A lone tryptophan sits among the nonpolar side chains of this site on the bacterial twitching motility protein PilT, with several arginines around the patch. The binder set against it was a helical miniprotein of 63 residues.

Target sequence: MRVLLDTHTFLWWISNDTRLSSRALEVISNGNNELLLSAASGWEIAIKVRLGRLQLPYEPERFIPEQLVINAIQSLPIKISHALHTYSLPIYHRDPFDRIIIAQAQLEGLPILTSDPQIAKYKVEIIW

Starting binder: LSDFFKGYSNDELIVGAYEALEEENDEDFEAAHEEMVERAPYSETMLIAAILLANAYLVNLAQ

The predicted pose of the binder on its target:
Amino acid sequence: MRVLLDTHTFLWWISNDTRLSSRALEVISNGNNELLLSAASGWEIAIKVRLGRLQLPYEPERFIPEQLVINAIQSLPIKISHALHTYSLPIYHRDPFDRIIIAQAQLEGLPILTSDPQIAKYKVEIIW
Amino acid sequence: LSDFFKGYSNDELIVGAYEALEEENDEDFEAAHEEMVERAPYSETMLIAAILLANAYLVNLAQ
Repeated sequence: MRVLLDTHTFLWWISNDTRLSSRALEVISNGNNELLLSAASGWEIAIKVRLGRLQLPYEPERFIPEQLVINAIQSLPIKISHALHTYSLPIYHRDPFDRIIIAQAQLEGLPILTSDPQIAKYKVEIIW
Repeated sequence: LSDFFKGYSNDELIVGAYEALEEENDEDFEAAHEEMVERAPYSETMLIAAILLANAYLVNLAQ
């Protein structure tokens, strides 16, 4: 299946964080699954690194693409249609990166691999 | 204030606009976003960022 990772799920996977559920580990480890990371997650990471709120081993412009290759994760670019779709989402929370990930999931018909209860409020399929 | 952001790179501008949004600094956000809109015809990345951050701003106003 094709599955969209949220930003925390991606970061927890590449750092071997124990906060990943057993089901999340099964989904990510299964070579038959197509894993996707939104460009919005790349933005969130890069912005937070520049603001000093997140540390990576080296600059995100090198680190993130290398992790995508190592972990066989495909990038999901943001289209203008994805950005415009955020304007039709109900307002359940403020996180702008979550809102674009949700918009992409709805338009592309993707489940989201996330533990975030705020994302679960939207009309999207959640896996955790 | 809009001239302040003209010297920013695209990356610096996006980070500055996001930071202004989080701090609820409407004057800085509006100035940064205006510069993003000025650059949007020349950069699809900037167009998409301007659309997304405008939505985030509207969401903040609705809260």

The structures here were computed, and every verdict on binding reflects how a predicted interface was rated, with nothing measured.

At the start, the binder's third helix laid I48, A49, I51 and L52 across the target's W43, I78, I80, A83 and Y87, then ran on toward the target loop carrying R94. The first helix covered the target's I47, L51 and F97, while acidic binder residues paired with the target's R50, R53 and R94. Each trial made one or more swaps in the best design so far.

## Trial 1: N60Y

N60Y scored above the starting design and was kept. Near the end of the third helix, the asparagine had hydrogen-bonded to the target's R94, and the tyrosine lay against that arginine instead. An aromatic ring offers arginine a broad surface, which may explain the gain. Elsewhere, the binder's Y18 and L53 reached the target's P96, its Q63 left R94, and its E12 replaced D11 as the partner of the target's R50.

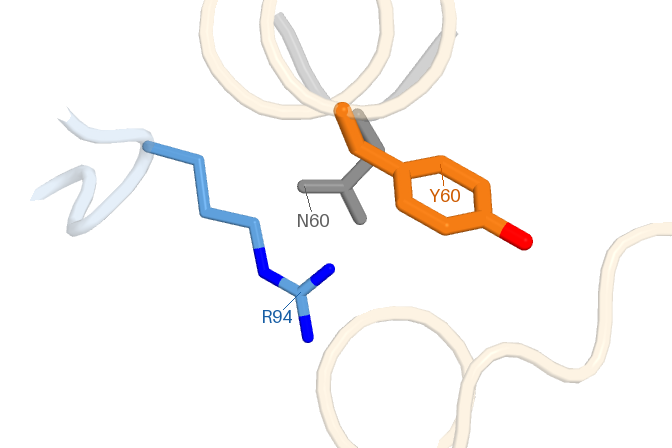
N60Y beside the target's R94, with the old side chain in gray, the new one in orange and the target in blue. Throughout, dashed lines are the polar contacts of just the one model drawn; the text goes by what most predictions agree on, which may be fewer bonds.

## Trial 2: L52I

With L52I, predicted affinity was higher, and the swap was carried forward. This third-helix position faced the nonpolar heart of the site. Isoleucine retained leucine's contacts with the target's W43, A83 and I100 and also touched P96. The two side chains are the same size, so the benefit probably came from shape, with a branch nearer the backbone fitting this surface better.

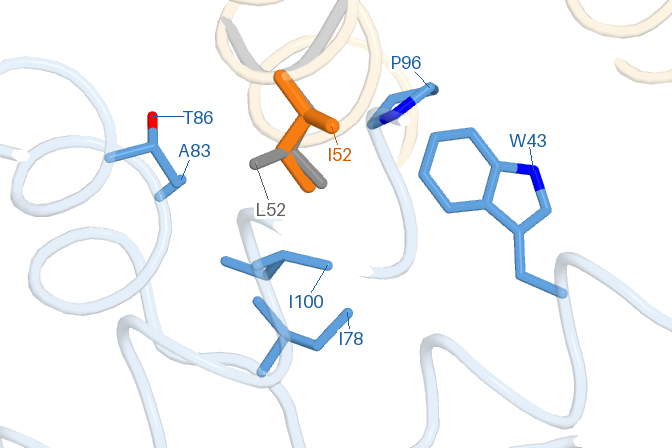
L52I among the target's W43, I78, A83, T86, P96 and I100.

## Trial 3: Y18R+N55F

Y18R+N55F scored far below the best design so far and was dropped. The binder could no longer be placed reliably, leaving only the old contacts to reason from. Its Y18, on the first helix, had nestled against the target's I47, L51, P96 and F97, a poor setting for a charge. Its N55, on the third, had hydrogen-bonded with the target's T86, Y87 and R99, and a phenylalanine side chain cannot make such bonds. Either swap could have been responsible.

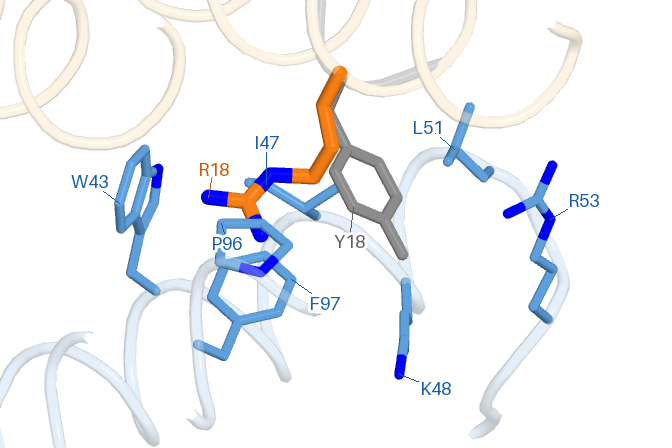
Y18R, overlaid on the earlier design's pose, near the target's I47, L51, P96 and F97.

## Trial 4: V59L

V59L was predicted to diminish binding sharply and was set aside. Late in the third helix, leucine met the same target residues as valine: I91, R94 and R99. However, the binder's E24 lost its salt bridge to R94 and its Y18 left the target's P96, although its Q63 gained a hydrogen bond to R94. The longer side chain may have disturbed the seating of this target loop.

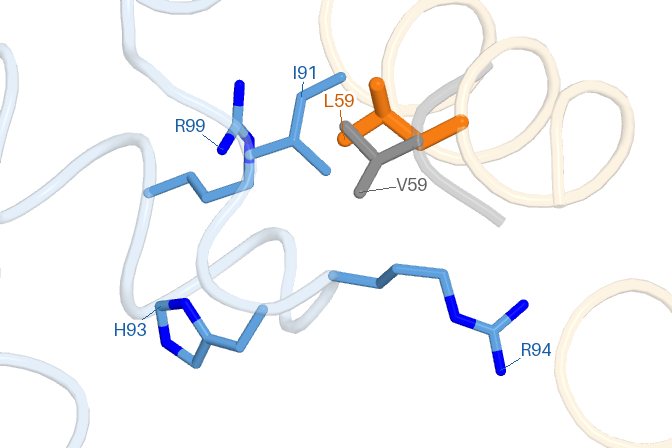
V59L next to the target's I91, H93, R94 and R99.

## Trial 5: E24R

Predicted affinity was much lower with E24R, so the glutamate stayed. From the loop after the first helix, it had formed a salt bridge with the target's R94. Arginine put a positive charge next to another, and that repulsion was the likely cause. The binder's I52 and L53 also came away from the target's P96.

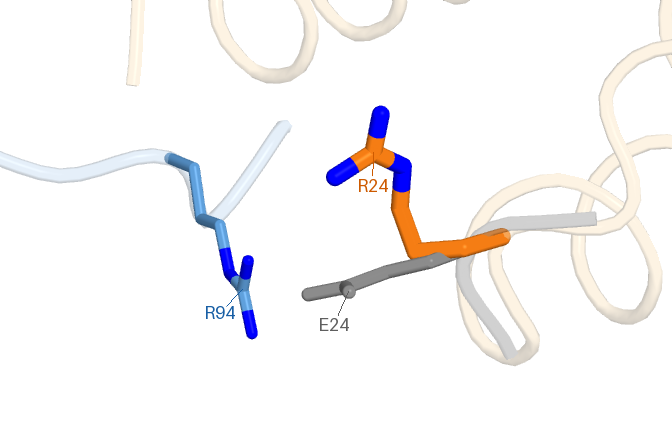
E24R alongside the target's R94.

## Trial 6: A54G

A54G scored above the best design so far and took its place. Alanine and glycine alike only grazed the target's Y87 from the third helix, and a backbone hydrogen bond between the binder's I51 and that tyrosine disappeared. Glycine usually destabilizes a helix, and the contacts did not explain the improvement.

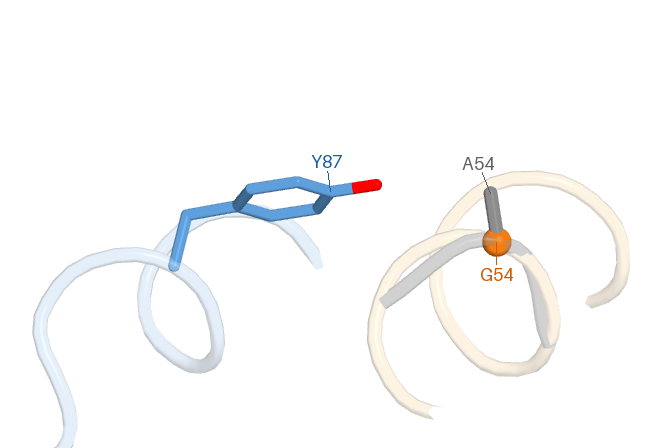
A54G near the target's Y87.

## Trial 7: E34A

E34A left predicted affinity essentially unchanged and was not kept. Neither side chain made lasting contact with the target from this second-helix position. A salt bridge appeared between the binder's E19 and the target's R53, without evident benefit.

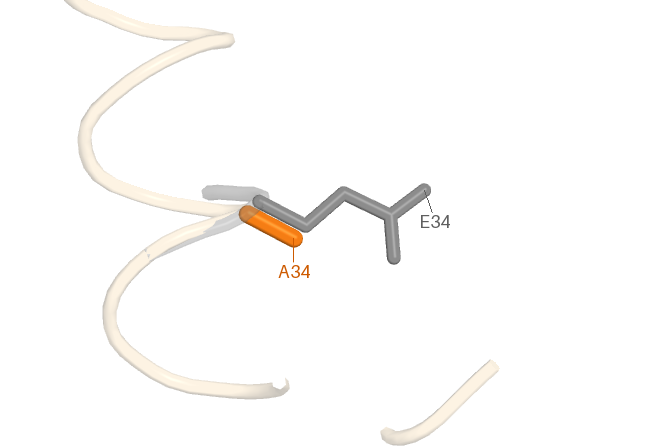
E34A, with no target residue near enough to be drawn.

## Trial 8: V15M+E24W

Together, V15M+E24W were predicted to diminish binding greatly, and both were discarded. On the first helix, methionine held valine's contacts with the target's I47 and R50 but lost L51. Tryptophan still leaned on the target's R94 but could not replace the salt bridge, and the binder's I52 and L53 again left the target's P96. The resemblance to E24R suggested that losing the acid mattered, though V15M may have shared the blame.

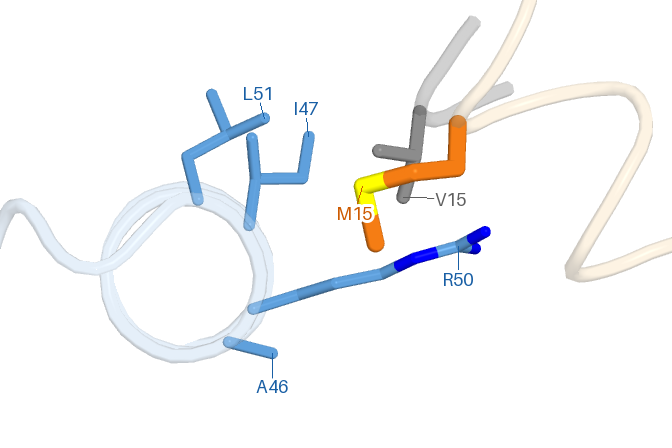
V15M facing the target's A46, I47, R50 and L51.

## Trial 9: E12D

E12D scored about level with the best design so far, which stayed as it was. Aspartate preserved the salt bridge from the first helix to the target's R50, so an acid of either length seemed able to reach.

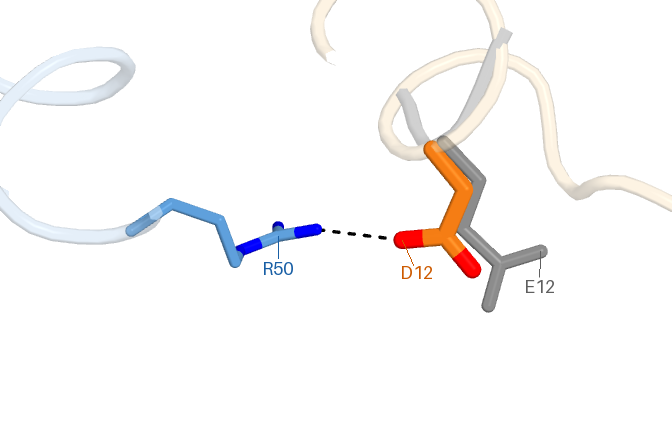
E12D beside the target's R50.

## Trial 10: I52W+Y60W

For I52W+Y60W, predicted affinity was far lower, and the pair was rejected. The binder's W52 reached the target's F97 and hydrogen-bonded to the backbone of P96, but gave up I78 and A83. Its W60 rested on the target's R94, as tyrosine had. Among other shifts, the binder's I14 lost the target's W43 and its L53 lost P96. A bulky ring at the center may have pushed its neighbors off the surface, but neither swap was tested alone.

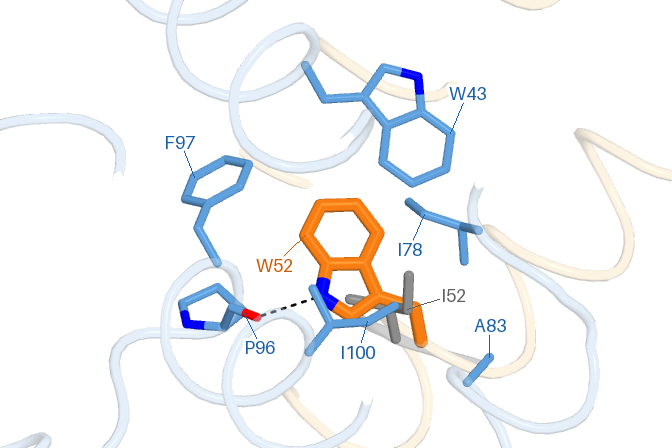
I52W among the target's W43, I78, A83, P96, F97 and I100.

## Trial 11: F4K+E12D

F4K+E12D was predicted to boost binding, and both swaps were carried forward. Position 4, in the binder's opening loop, had no persistent target contact before or after, while D12 maintained the salt bridge to the target's R50. Since E12D alone had made little difference, the gain pointed to F4K or to the combination. Lysine may suit an exposed loop better than phenylalanine, but the contacts offered no explanation.

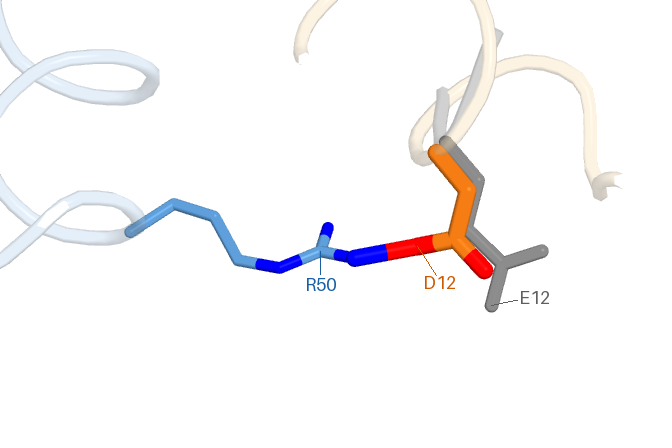
E12D with the target's R50.

## Trial 12: Y60R

Y60R scored below the best design so far, and tyrosine was retained. Arginine still lay against the target's R94, but brought a like charge where the ring had been neutral. Repulsion presumably outweighed a new contact between the binder's A62 and the target's I91, and the return of the backbone hydrogen bond between the binder's I51 and the target's Y87.

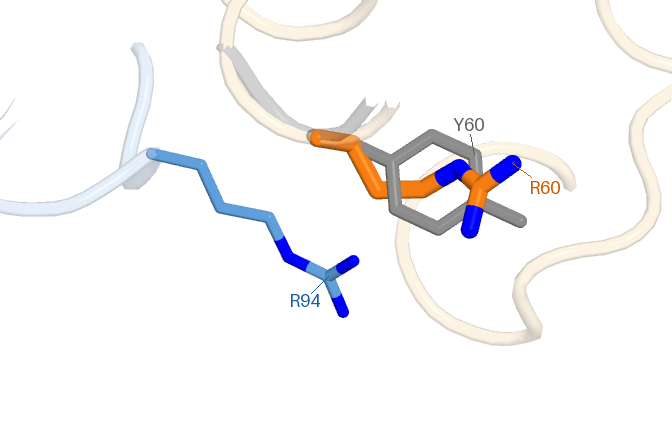
Y60R next to the target's R94.

## Trial 13: T45E+Y60R

Predicted affinity was also lower for T45E+Y60R, which was not adopted. Early in the third helix, neither threonine nor glutamate engaged the target consistently. The binder's R60 again sat close to the target's R94, and its V15 picked up the target's I47. Given the previous trial, Y60R was probably enough to account for the decline.

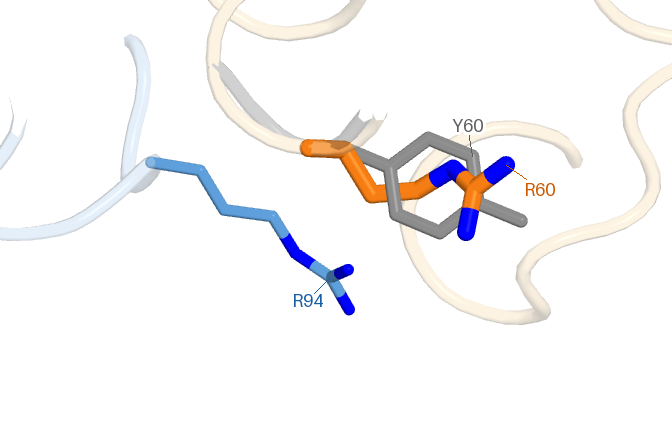
Y60R, from the paired swap, beside the target's R94.

## Trial 14: Y18R+G54E

Y18R+G54E scored far below the best design so far and was abandoned. The prediction gave no dependable placement for the binder. Both variants carrying Y18R had now behaved this way, suggesting that the target's I47, L51, P96 and F97 favored a ring over a charge. Still, G54E put a larger, charged side chain where glycine had only skimmed the target's Y87, and it could have contributed.

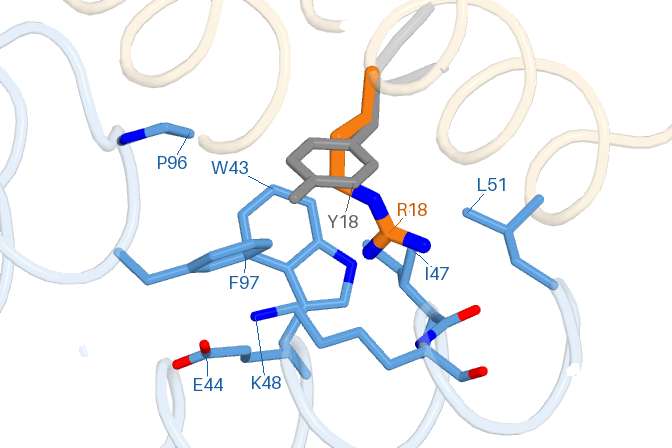
Y18R, superimposed on the earlier design's pose, near the target's W43, I47, L51, P96 and F97.

## Trial 15: V15L+V59M

With V15L+V59M, predicted affinity was much lower, so both valines remained. The binder's L15 added the target's I47 to its contacts with R50 and L51, and its M59 still met the target's I91, R94 and R99. However, the binder's Y18 slipped off the target's P96, and its E24 no longer rested against R94. Both losses had also followed V59L, which made extra length at 59 the likelier culprit without clearing V15L.

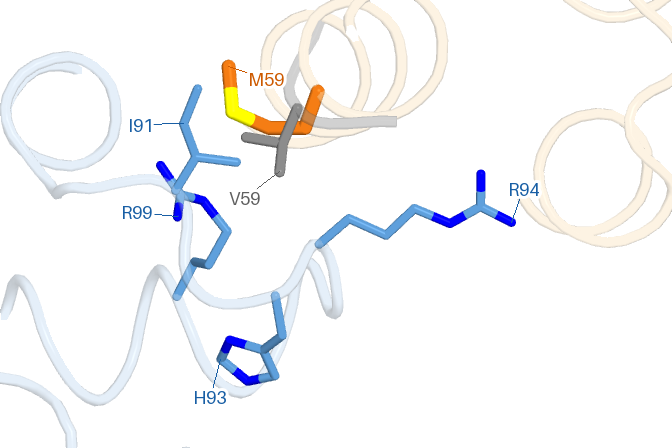
V59M against the target's I91, H93, R94 and R99.

## Trial 16: I48V+I51F

I48V+I51F was predicted to diminish binding substantially and was not kept. On the third helix, the smaller V48 held the target's I78 but lost I80. The binder's F51 reached I80, stayed on the target's L84 and Y87 and regained the backbone hydrogen bond to Y87, but left A83. The isoleucines apparently followed this surface more closely, although the cost could not be divided between the swaps.

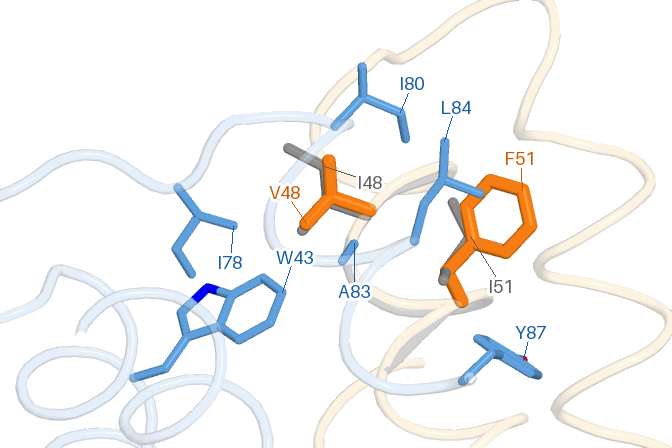
I51F and I48V with the target's W43, I78, I80, A83, L84 and Y87.

## The best design and what PilT favors

The best design overall came from trial 11 and carried F4K+E12D+L52I+A54G+N60Y. It scored far above the start, with a confidently predicted interface.

Final binder: LSDKFKGYSNDDLIVGAYEALEEENDEDFEAAHEEMVERAPYSETMLIAAIILGNAYLVYLAQ

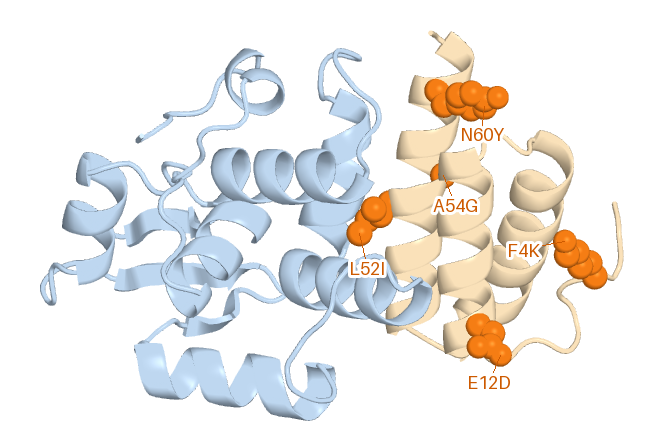
The whole final complex, with the target in pale blue, the binder in pale orange and the side chains that differ from the start as orange spheres.

The predictions favored closely fitted, branched nonpolar side chains at the center: isoleucines at binder positions 48, 51 and 52, spread over the target's W43, I78, I80, A83 and Y87. Beside them, the binder's N55 supplied hydrogen bonds, while its V15 and Y18 covered the patch around the target's L51. Of these positions, only 52 was changed alone, so the other preferences were less certain. Glycine at 54 and, alongside D12, lysine at 4 were also favored, for reasons the contacts did not reveal.

The clearest predicted preferences surrounded the target's R94: an acid at binder position 24, a compact valine at 59 and a tyrosine at 60. Either acid served at 12, opposite the target's R50. The predictions argued against positive charge near R94 and a longer side chain at 59, and more tentatively against a charge at 18 or bulky rings at 51, 52 and 55.